Designing a minibinder against a TRAM domain-containing protein

The target is a TRAM domain-containing protein from Haloferacaceae.

Target sequence: MSAPTANKTEAYRRRKKHDARERLQRAAQYNVVIEEEPCESNSGNAKTPIEQVTTFVIPANFSLYRGQSVRVKIVDVGDSHALALAIAVLD

Starting binder sequence: SKSFYKKESNDDIYSLFQKKGAEYFKKYIGKEPNPKSEFLLQKVMARIMLKRDINSLSELYKHIKKNPDEFKEQVKKLQ

Co-folded model of the target and the binder:
């Protein structure tokens, strides 16, 4: 009988949050697929998860759209999201 | 409860990034930012990070402080 199942679930959730932030390292690069294209409600940023962390993607000079493959560089990671910079558009 | 509310989430990294852009615009351009210039400033800072292969926001802020003419030039290009 797994008496600490509820405790394991809560510890798993907290570990999952910490693991996601620990998975995102500043300067690290990821290939992502854009889920939300840039729009004014996001201050001109695109949005996609990276390692289960909500990540805003600064388009710089690239035209980004939903479904596009983009290489991004993490420039900071906060408590609830991360900020990344688009550095190349991929096919 | 679903009514749980995180009071300290209003100081996230994106909010600070926008604040720093506005600070530099006031300091180096001499104008108050508006919604249009805030979008421009985000692009300016992103282009500097891309051009200089900068790997963090703290590195970016340090770079802009040391190179204000580059910031001014990039603002001018994107207007």
């Amino acid at each position: 009988m797994s008496a600490p199942t509820a405790n394991k679930t809560e510890a798993y959730r907290r570990r999952k949050k910490h693991d996601a932030r620990e998975r995102l390292q500043r300067a690290a690069q990821y290939n992502v697929v854009i889920e939300e294209e840039p729009c004014e409600s996001n201050s001109g940023n695109a949005k996609t998860p990276i390692e289960q962390v909500t990540t805003f993607v600064i388009p710089a000079n690239f035209s980004l759209y939903r479904g596009q493959s983009v290489r991004v560089k993490i420039v900071d990671v906060g408590d609830s999201h991360a900020l990344a910079l688009a550095i190349a558009v991929l096919d | 409860s679903k009514s749980f509310y995180k009071k300290e989430s209003n100081d996230d990294i994106y909010s600070l990034f926008q604040k720093k852009g506005a600070e530099y615009f006031k300091k180096y351009i001499g104008k108050e930012p508006n919604p249009k210039s805030e979008f421009l400033l985000q692009k300016v800072m992103a282009r500097i990070m891309l051009k200089r292969d900068i790997n963090s926001l703290s590195e970016l802020y340090k770079h802009i402080k040391k190179n204000p003419d580059e910031f001014k030039e990039q603002v001018k290009k994107l207007q």

Every structure and binding effect described here is a computed prediction, not a measurement.

Round 1. How does predicted affinity respond to I13V, in the binder's second helix? Result: It rises, and the variant becomes the parent, the design on which further mutations are made. I13 lies against the target's D76, V77, G78, A82 and L83; valine keeps the first three and lets go of A82 and L83. Both side chains are branched and nonpolar, so the smaller one may simply fit with less crowding.

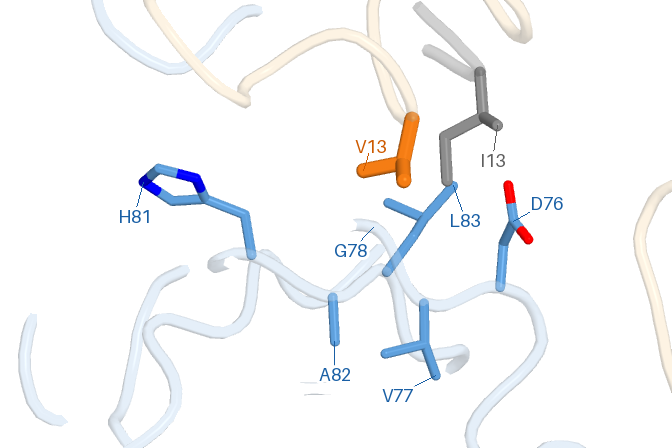
I13V beside target D76, V77, G78, H81, A82 and L83, with the old side chain gray, the new one orange and target residues blue. In every panel, a dashed line is a polar contact in that particular model; the text follows the consensus of the predictions, so the two can differ.

Round 2. How does E8Y, in the binder's first loop, compare with the parent? Result: It is predicted to underperform and is dropped. E8 has no lasting partner, whereas tyrosine rests against target S41, N42 and F56 and hydrogen-bonds to N42 and the S41 backbone. Binder F4 also reaches target S41. These gains do not explain the decline: a larger interface need not be a better one.

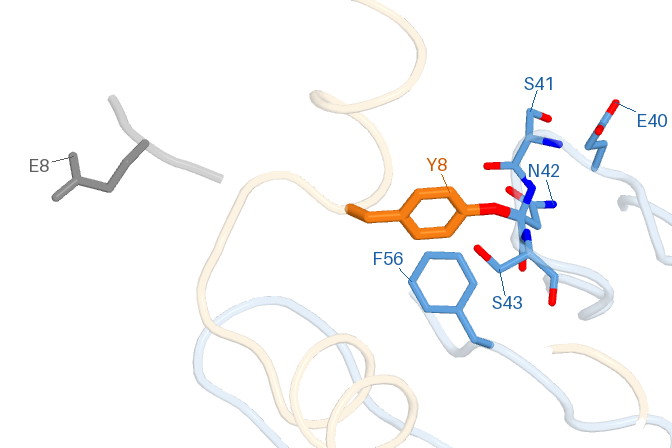
E8Y near target S41, N42 and F56, with the old binder overlaid on the new pose.

Round 3. Would F17Y, in the second helix, mature affinity? Result: No, predicted affinity stays flat, and F17 remains. Either ring sits against target I58 and L83, which suggests that the ring does the work on this nonpolar patch and the hydroxyl adds little.

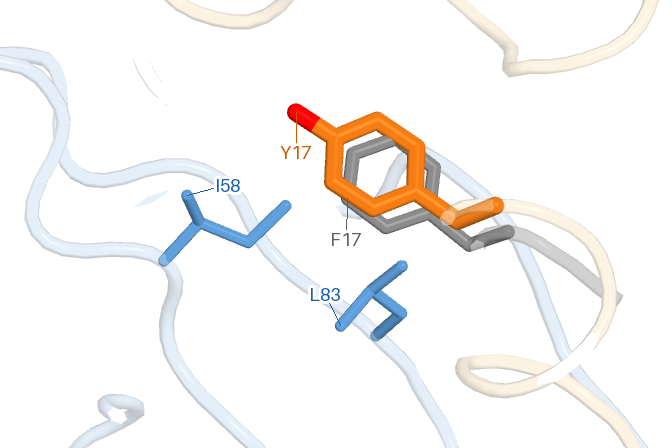
F17Y beside target I58 and L83.

Round 4. What does R47K, in the third helix, do to predicted affinity? Result: It falls sharply, so arginine stays. R47 lies along target N61 and hydrogen-bonds to it, but with lysine the binder cannot be placed reliably. Since both are positively charged, the reach and hydrogen-bonding geometry of arginine's flat guanidinium group probably matter more than charge alone.

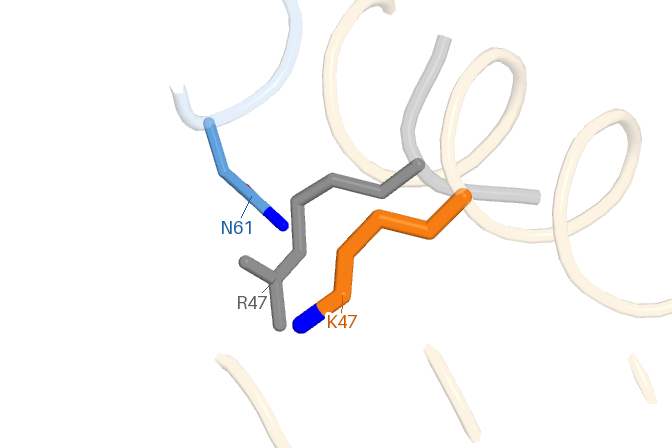
R47K beside target N61.

Round 5. How does the loop mutation N10S fare against the parent? Result: It is predicted to match it and is not adopted. N10 hydrogen-bonds to target S80 and, through its own backbone, to target H81. Serine holds no persistent contact, so those bonds appear dispensable, perhaps because water serves equally well as a partner.

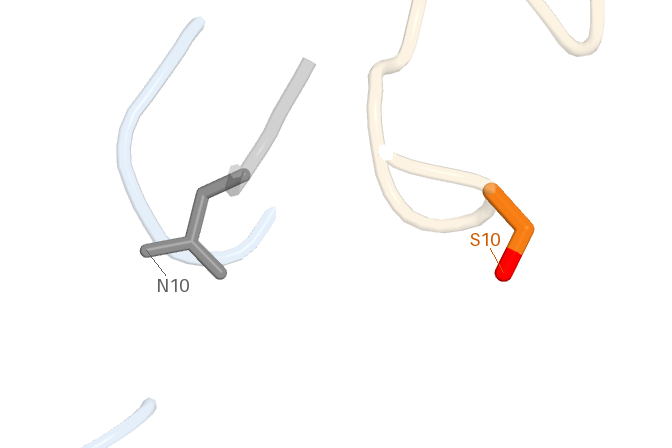
N10S with the old binder overlaid on the new pose and no target residue near enough to draw.

Round 6. Would A46V, in the third helix, count as affinity maturation? Result: No, it severely erodes predicted affinity and is discarded. A46 nestles against target I58 and A60, while the valine variant has no dependable binding arrangement. The likely reason is that the helix approaches too closely here to admit two more methyl groups.

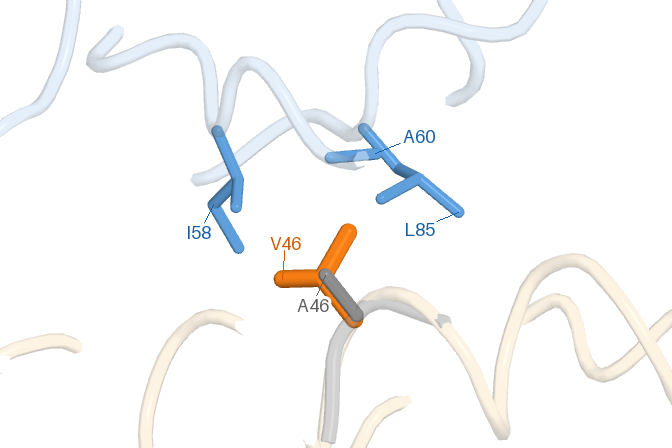
A46V overlaid on the earlier pose, with target I58, A60 and L85.

Round 7. How does predicted affinity change with S3H/D11S/S56V? Result: It drops steeply, and the parent stands. S3, in the first helix, only grazes target E10; in the loops, D11 brushes target H81 and S56 brushes target R26 and V75. The variant yields no trustworthy complex. Such faint contacts do not account for that, and this round cannot single out a mutation.

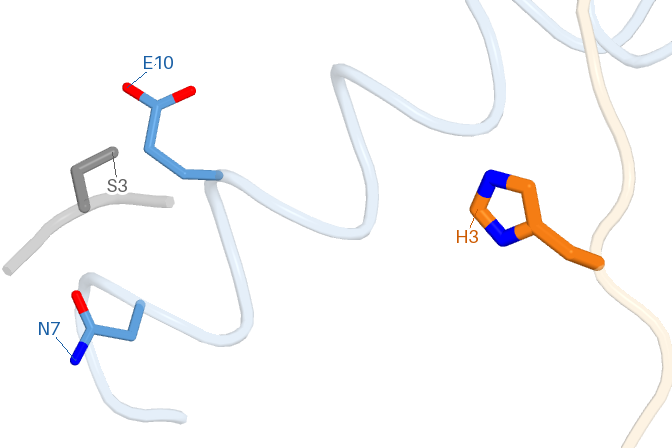
S3H overlaid on the earlier pose, with target N7 and E10.

Round 8. Where does L50Q/N55M/L57I stand relative to the parent? Result: It is predicted to do far worse and is rejected. In the parent, L50 of the third helix meets target I87, and loop residue N55 touches target A27 and hydrogen-bonds to target K73. L57, in the fourth helix, covers target V75, D76 and L83 and shares a backbone hydrogen bond with V75. The variant has no well-defined placement. Added polarity at 50, a lost polar group at 55 or branching near the backbone at 57 could each contribute.

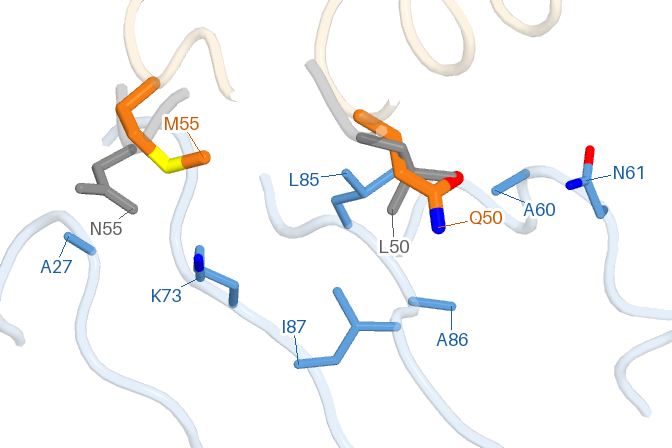
L50Q/N55M among target A27, A60, K73, L85 and I87.

Round 9. Is N10L/F17Y/F39Y an affinity-maturing combination? Result: No, modelled affinity erodes badly, and none of it is kept. L10 gives up the bonds to target S80 and H81, while Y17 preserves the ring contacts. In the third helix, F39 touches target E40, S43 and G44, but Y39 retains only G44. Binder Y14 also loses its packing against target S43 and N45 and its bond to N45. The neutral outcomes of F17Y and N10S cast suspicion on F39Y, but leucine at 10 or the combination could be responsible.

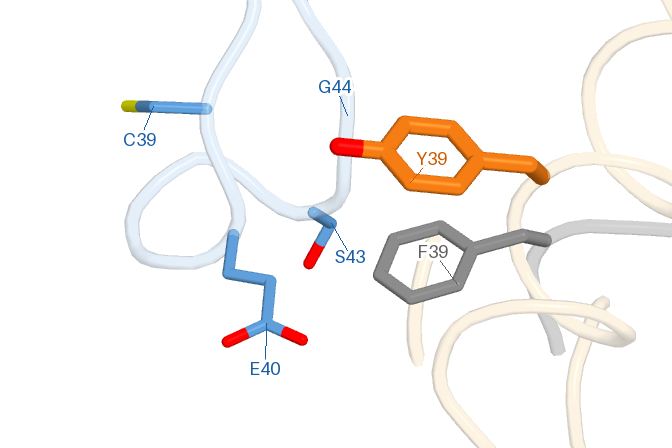
F39Y beside target C39, E40, S43 and G44.

Round 10. What happens to predicted affinity with Y14L, in the second helix? Result: It rises greatly, giving a new parent. Y14 contacts target S43, N45 and L83, hydrogen-bonding to N45 and the S43 backbone. Leucine exchanges all this for contact with target F56, and binder V13 slips off target D76. A plausible reading is that covering an aromatic ring with a nonpolar side chain is worth more than hydrogen bonds whose partners must first shed water.

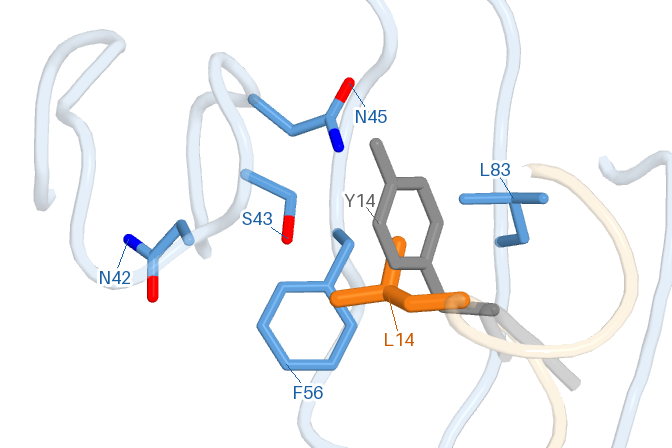
Y14L among target N42, S43, N45, F56 and L83.

Round 11. How does E8Y compare with a parent that now carries L14? Result: The two are predicted to be about equal, so E8 stays. Glutamate again has no stable partner, and tyrosine now merely skims target S43. Its contacts and outcome both differ from round 2, showing that a mutation's effect can depend on the surrounding sequence.

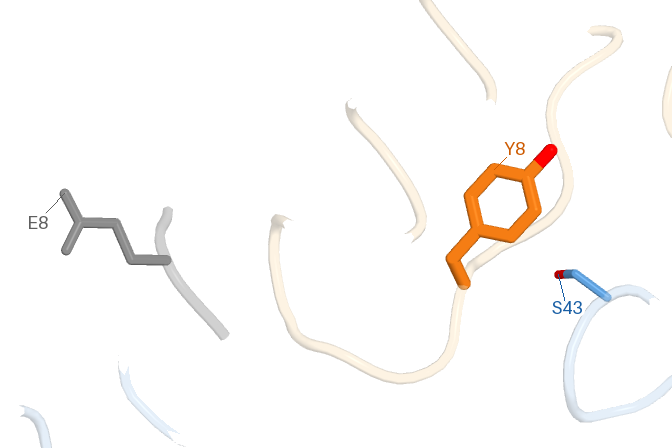
E8Y near target S43, with the old binder overlaid on the new pose.

Round 12. Does F4Y, in the first helix, mature affinity? Result: No, computed affinity is essentially unchanged, and F4 is retained. Neither ring settles against the target, so the added hydroxyl presumably has nothing to gain or disturb.

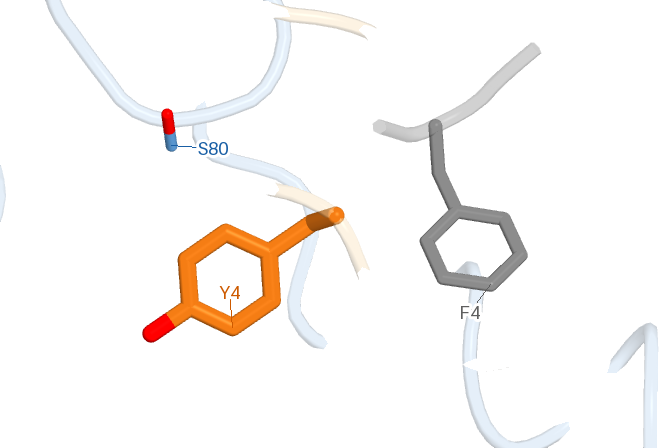
F4Y near target S80, with the old binder overlaid on the new pose.

Round 13. How is predicted affinity affected by N10K? Result: It holds steady, and the parent is kept. In this parent N10 leans on target H81; lysine instead hydrogen-bonds to the backbone of target S41, and binder V13 regains target D76. Taken with N10S, this suggests that the position accepts various polar residues without much preference.

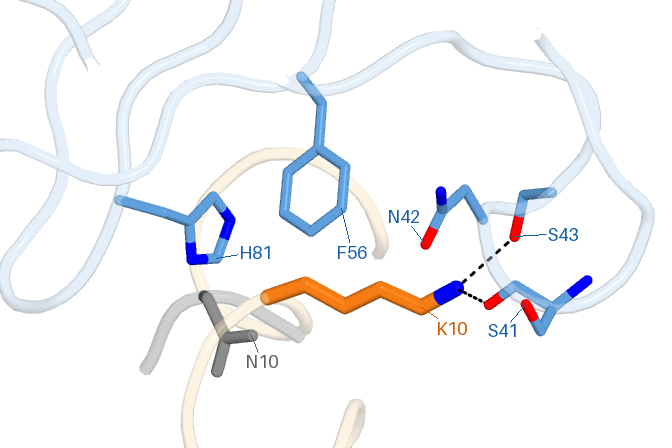
N10K among target S41, N42, S43, F56 and H81.

Round 14. How does S56A, just before the fourth helix, perform against the parent? Result: It is predicted to fall far behind and is dropped. S56 only brushes target R26 and V75, yet the alanine variant finds no reliable position on the target. Those contacts do not explain the loss. The hydroxyl might cap the helix and steady neighbouring binder L57, a role that valine in round 7 could not fill either.

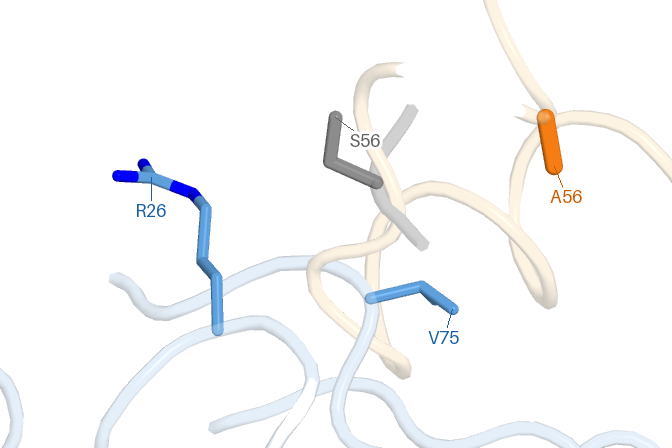
S56A overlaid on the earlier pose, with target R26 and V75.

Round 15. Would F17Q qualify as affinity-maturing? Result: No, it strongly erodes predicted affinity, and F17 stays. Glutamine keeps target L83 but loses I58. Elsewhere, binder D12 comes near the like-charged target D79 and binder L50 leaves target A60, although binder L14 and Q42 pick up target N42 and I58, respectively. Since tyrosine is tolerated in round 3, this patch seems to need a broad hydrophobic face that an amide cannot supply.

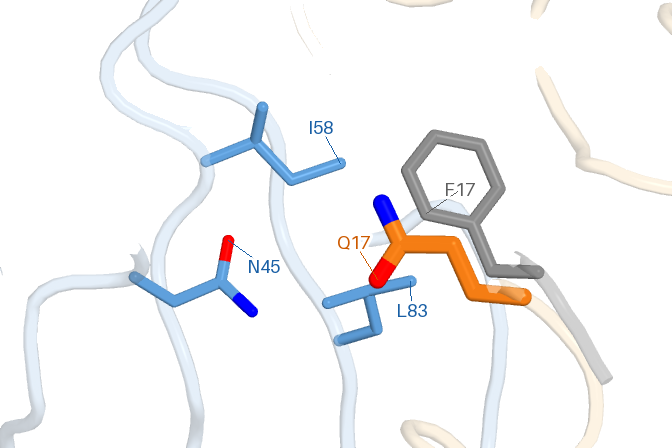
F17Q beside target N45, I58 and L83.

Round 16. What change in predicted affinity follows E8Y/D12P/L57I? Result: It falls, and the set is discarded. Positions 8 and 12 have no lasting target contact before or after. I57 keeps the backbone bond to target V75 and the contacts with V75 and D76, but loses L83. Meanwhile binder D11 gains target F56, and binder V13 gains target D76. E8Y alone is neutral on this parent, so the altered branching at 57 or proline's constraint on the second helix is the likelier cause, though neither is isolated.

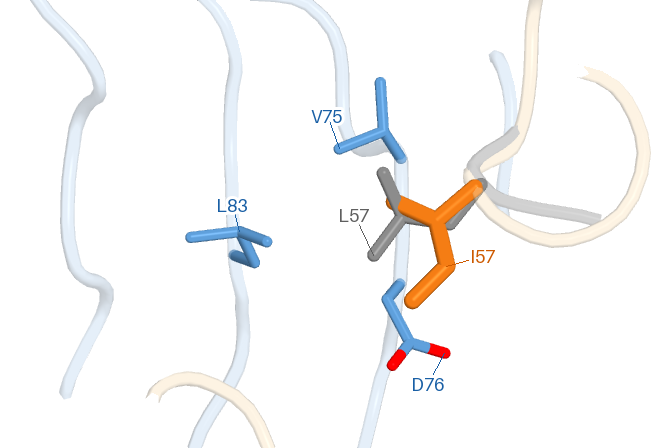
L57I beside target V75, D76 and L83.

Round 17. How does S9A/D11S/Q18L compare with the parent? Result: It is predicted to outperform it and takes its place. In the loop, S9 and D11 have no regular partners, whereas A9 grazes target S41 and S11 settles against target F56 and H81. In the second helix, Q18's hydrogen bond to target S43 becomes a packing contact from leucine. Less charge and polarity may help this region lie against the target, but no single mutation can be credited. D11S also appears in the rejected set of round 7, so a group's outcome is no verdict on each member.

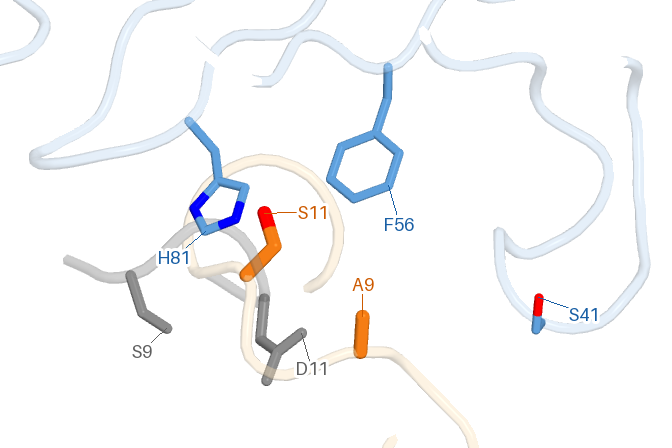
S9A/D11S near target S41, F56 and H81, with the old binder overlaid on the new pose.

Round 18. Would K43P, in the third helix, mature affinity? Result: No, it erodes predicted affinity and is not kept. K43 lightly touches target A60 and N61; proline holds neither, and binder F39 loses target G44. Proline lacks the backbone NH that a helix uses for hydrogen bonding, so it may distort this stretch.

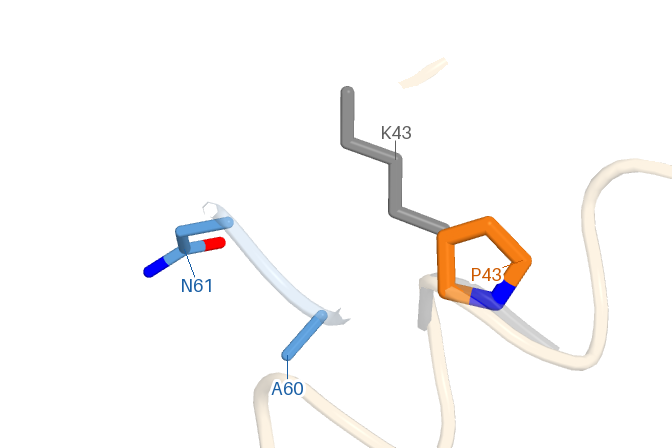
K43P beside target A60 and N61.

Round 19. How does E38P, earlier in the same helix, fare against the parent? Result: It is predicted to underperform by a wide margin and is rejected. E38 only skims target S43, and proline makes no stable contact, but the binder shifts on the target. Binder Q42 and R47 lose their hydrogen bonds to target N45 and N61, respectively, and binder V13 leaves target H81. The cost probably comes from that displacement more than from glutamate's own contact.

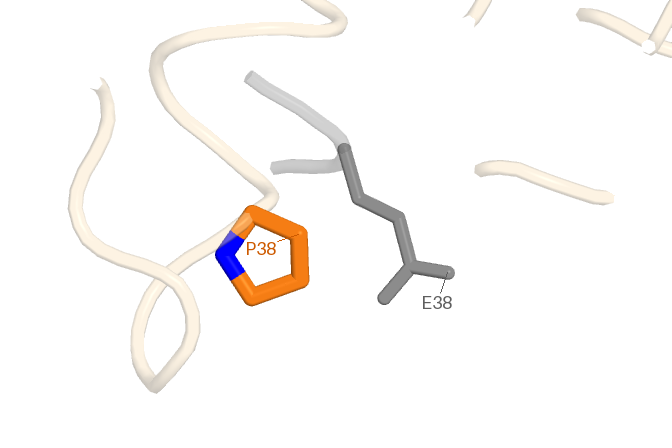
E38P with the old binder overlaid on the new pose and no target residue near enough to draw.

The best design overall carries S9A/D11S/I13V/Y14L/Q18L. Its interface is confidently modelled, and it is predicted to bind far better than the start.

Final binder sequence: SKSFYKKEANSDVLSLFLKKGAEYFKKYIGKEPNPKSEFLLQKVMARIMLKRDINSLSELYKHIKKNPDEFKEQVKKLQ

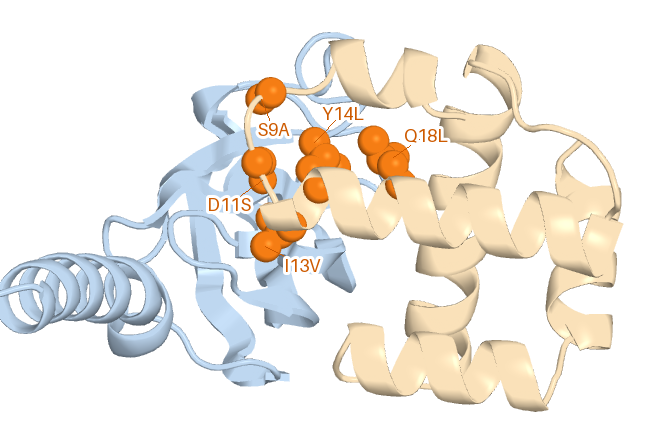
The final complex, with the target pale blue, the binder pale orange and side chains that differ from the start as orange spheres.

What, then, does this target want from a binder? On the second helix, the predictions favor nonpolar side chains of suitable size: valine at 13 against target V77, H81, A82 and L83, leucine at 14 against target F56, and an aromatic ring at 17 over target I58 and L83. Binder A9, S11 and L18 are favored as a group.

On the third helix, they favor keeping a small alanine at 46 beside target A60 and arginine at 47 for target N61. Other modelled contacts are not tested individually. Binder F39 and Q42 engage the target's S43 to N45 loop, and nonpolar binder M49 and L50 cover target V75, L85 and I87. Binder D53 forms a salt bridge with target K73, which also hydrogen-bonds to binder N55 and the I54 backbone, while binder L57 pairs its backbone with target V75. Serine is favored at binder position 56 despite its faint contact.

The predictions argue against lysine at 47, extra bulk at 46, glutamine at 17 and proline at 38 or 43, and show no gain from the substitutions tried at 4, 8 and 10. Overall they favor well-fitted nonpolar contacts and an undisturbed third helix over simply adding contacts.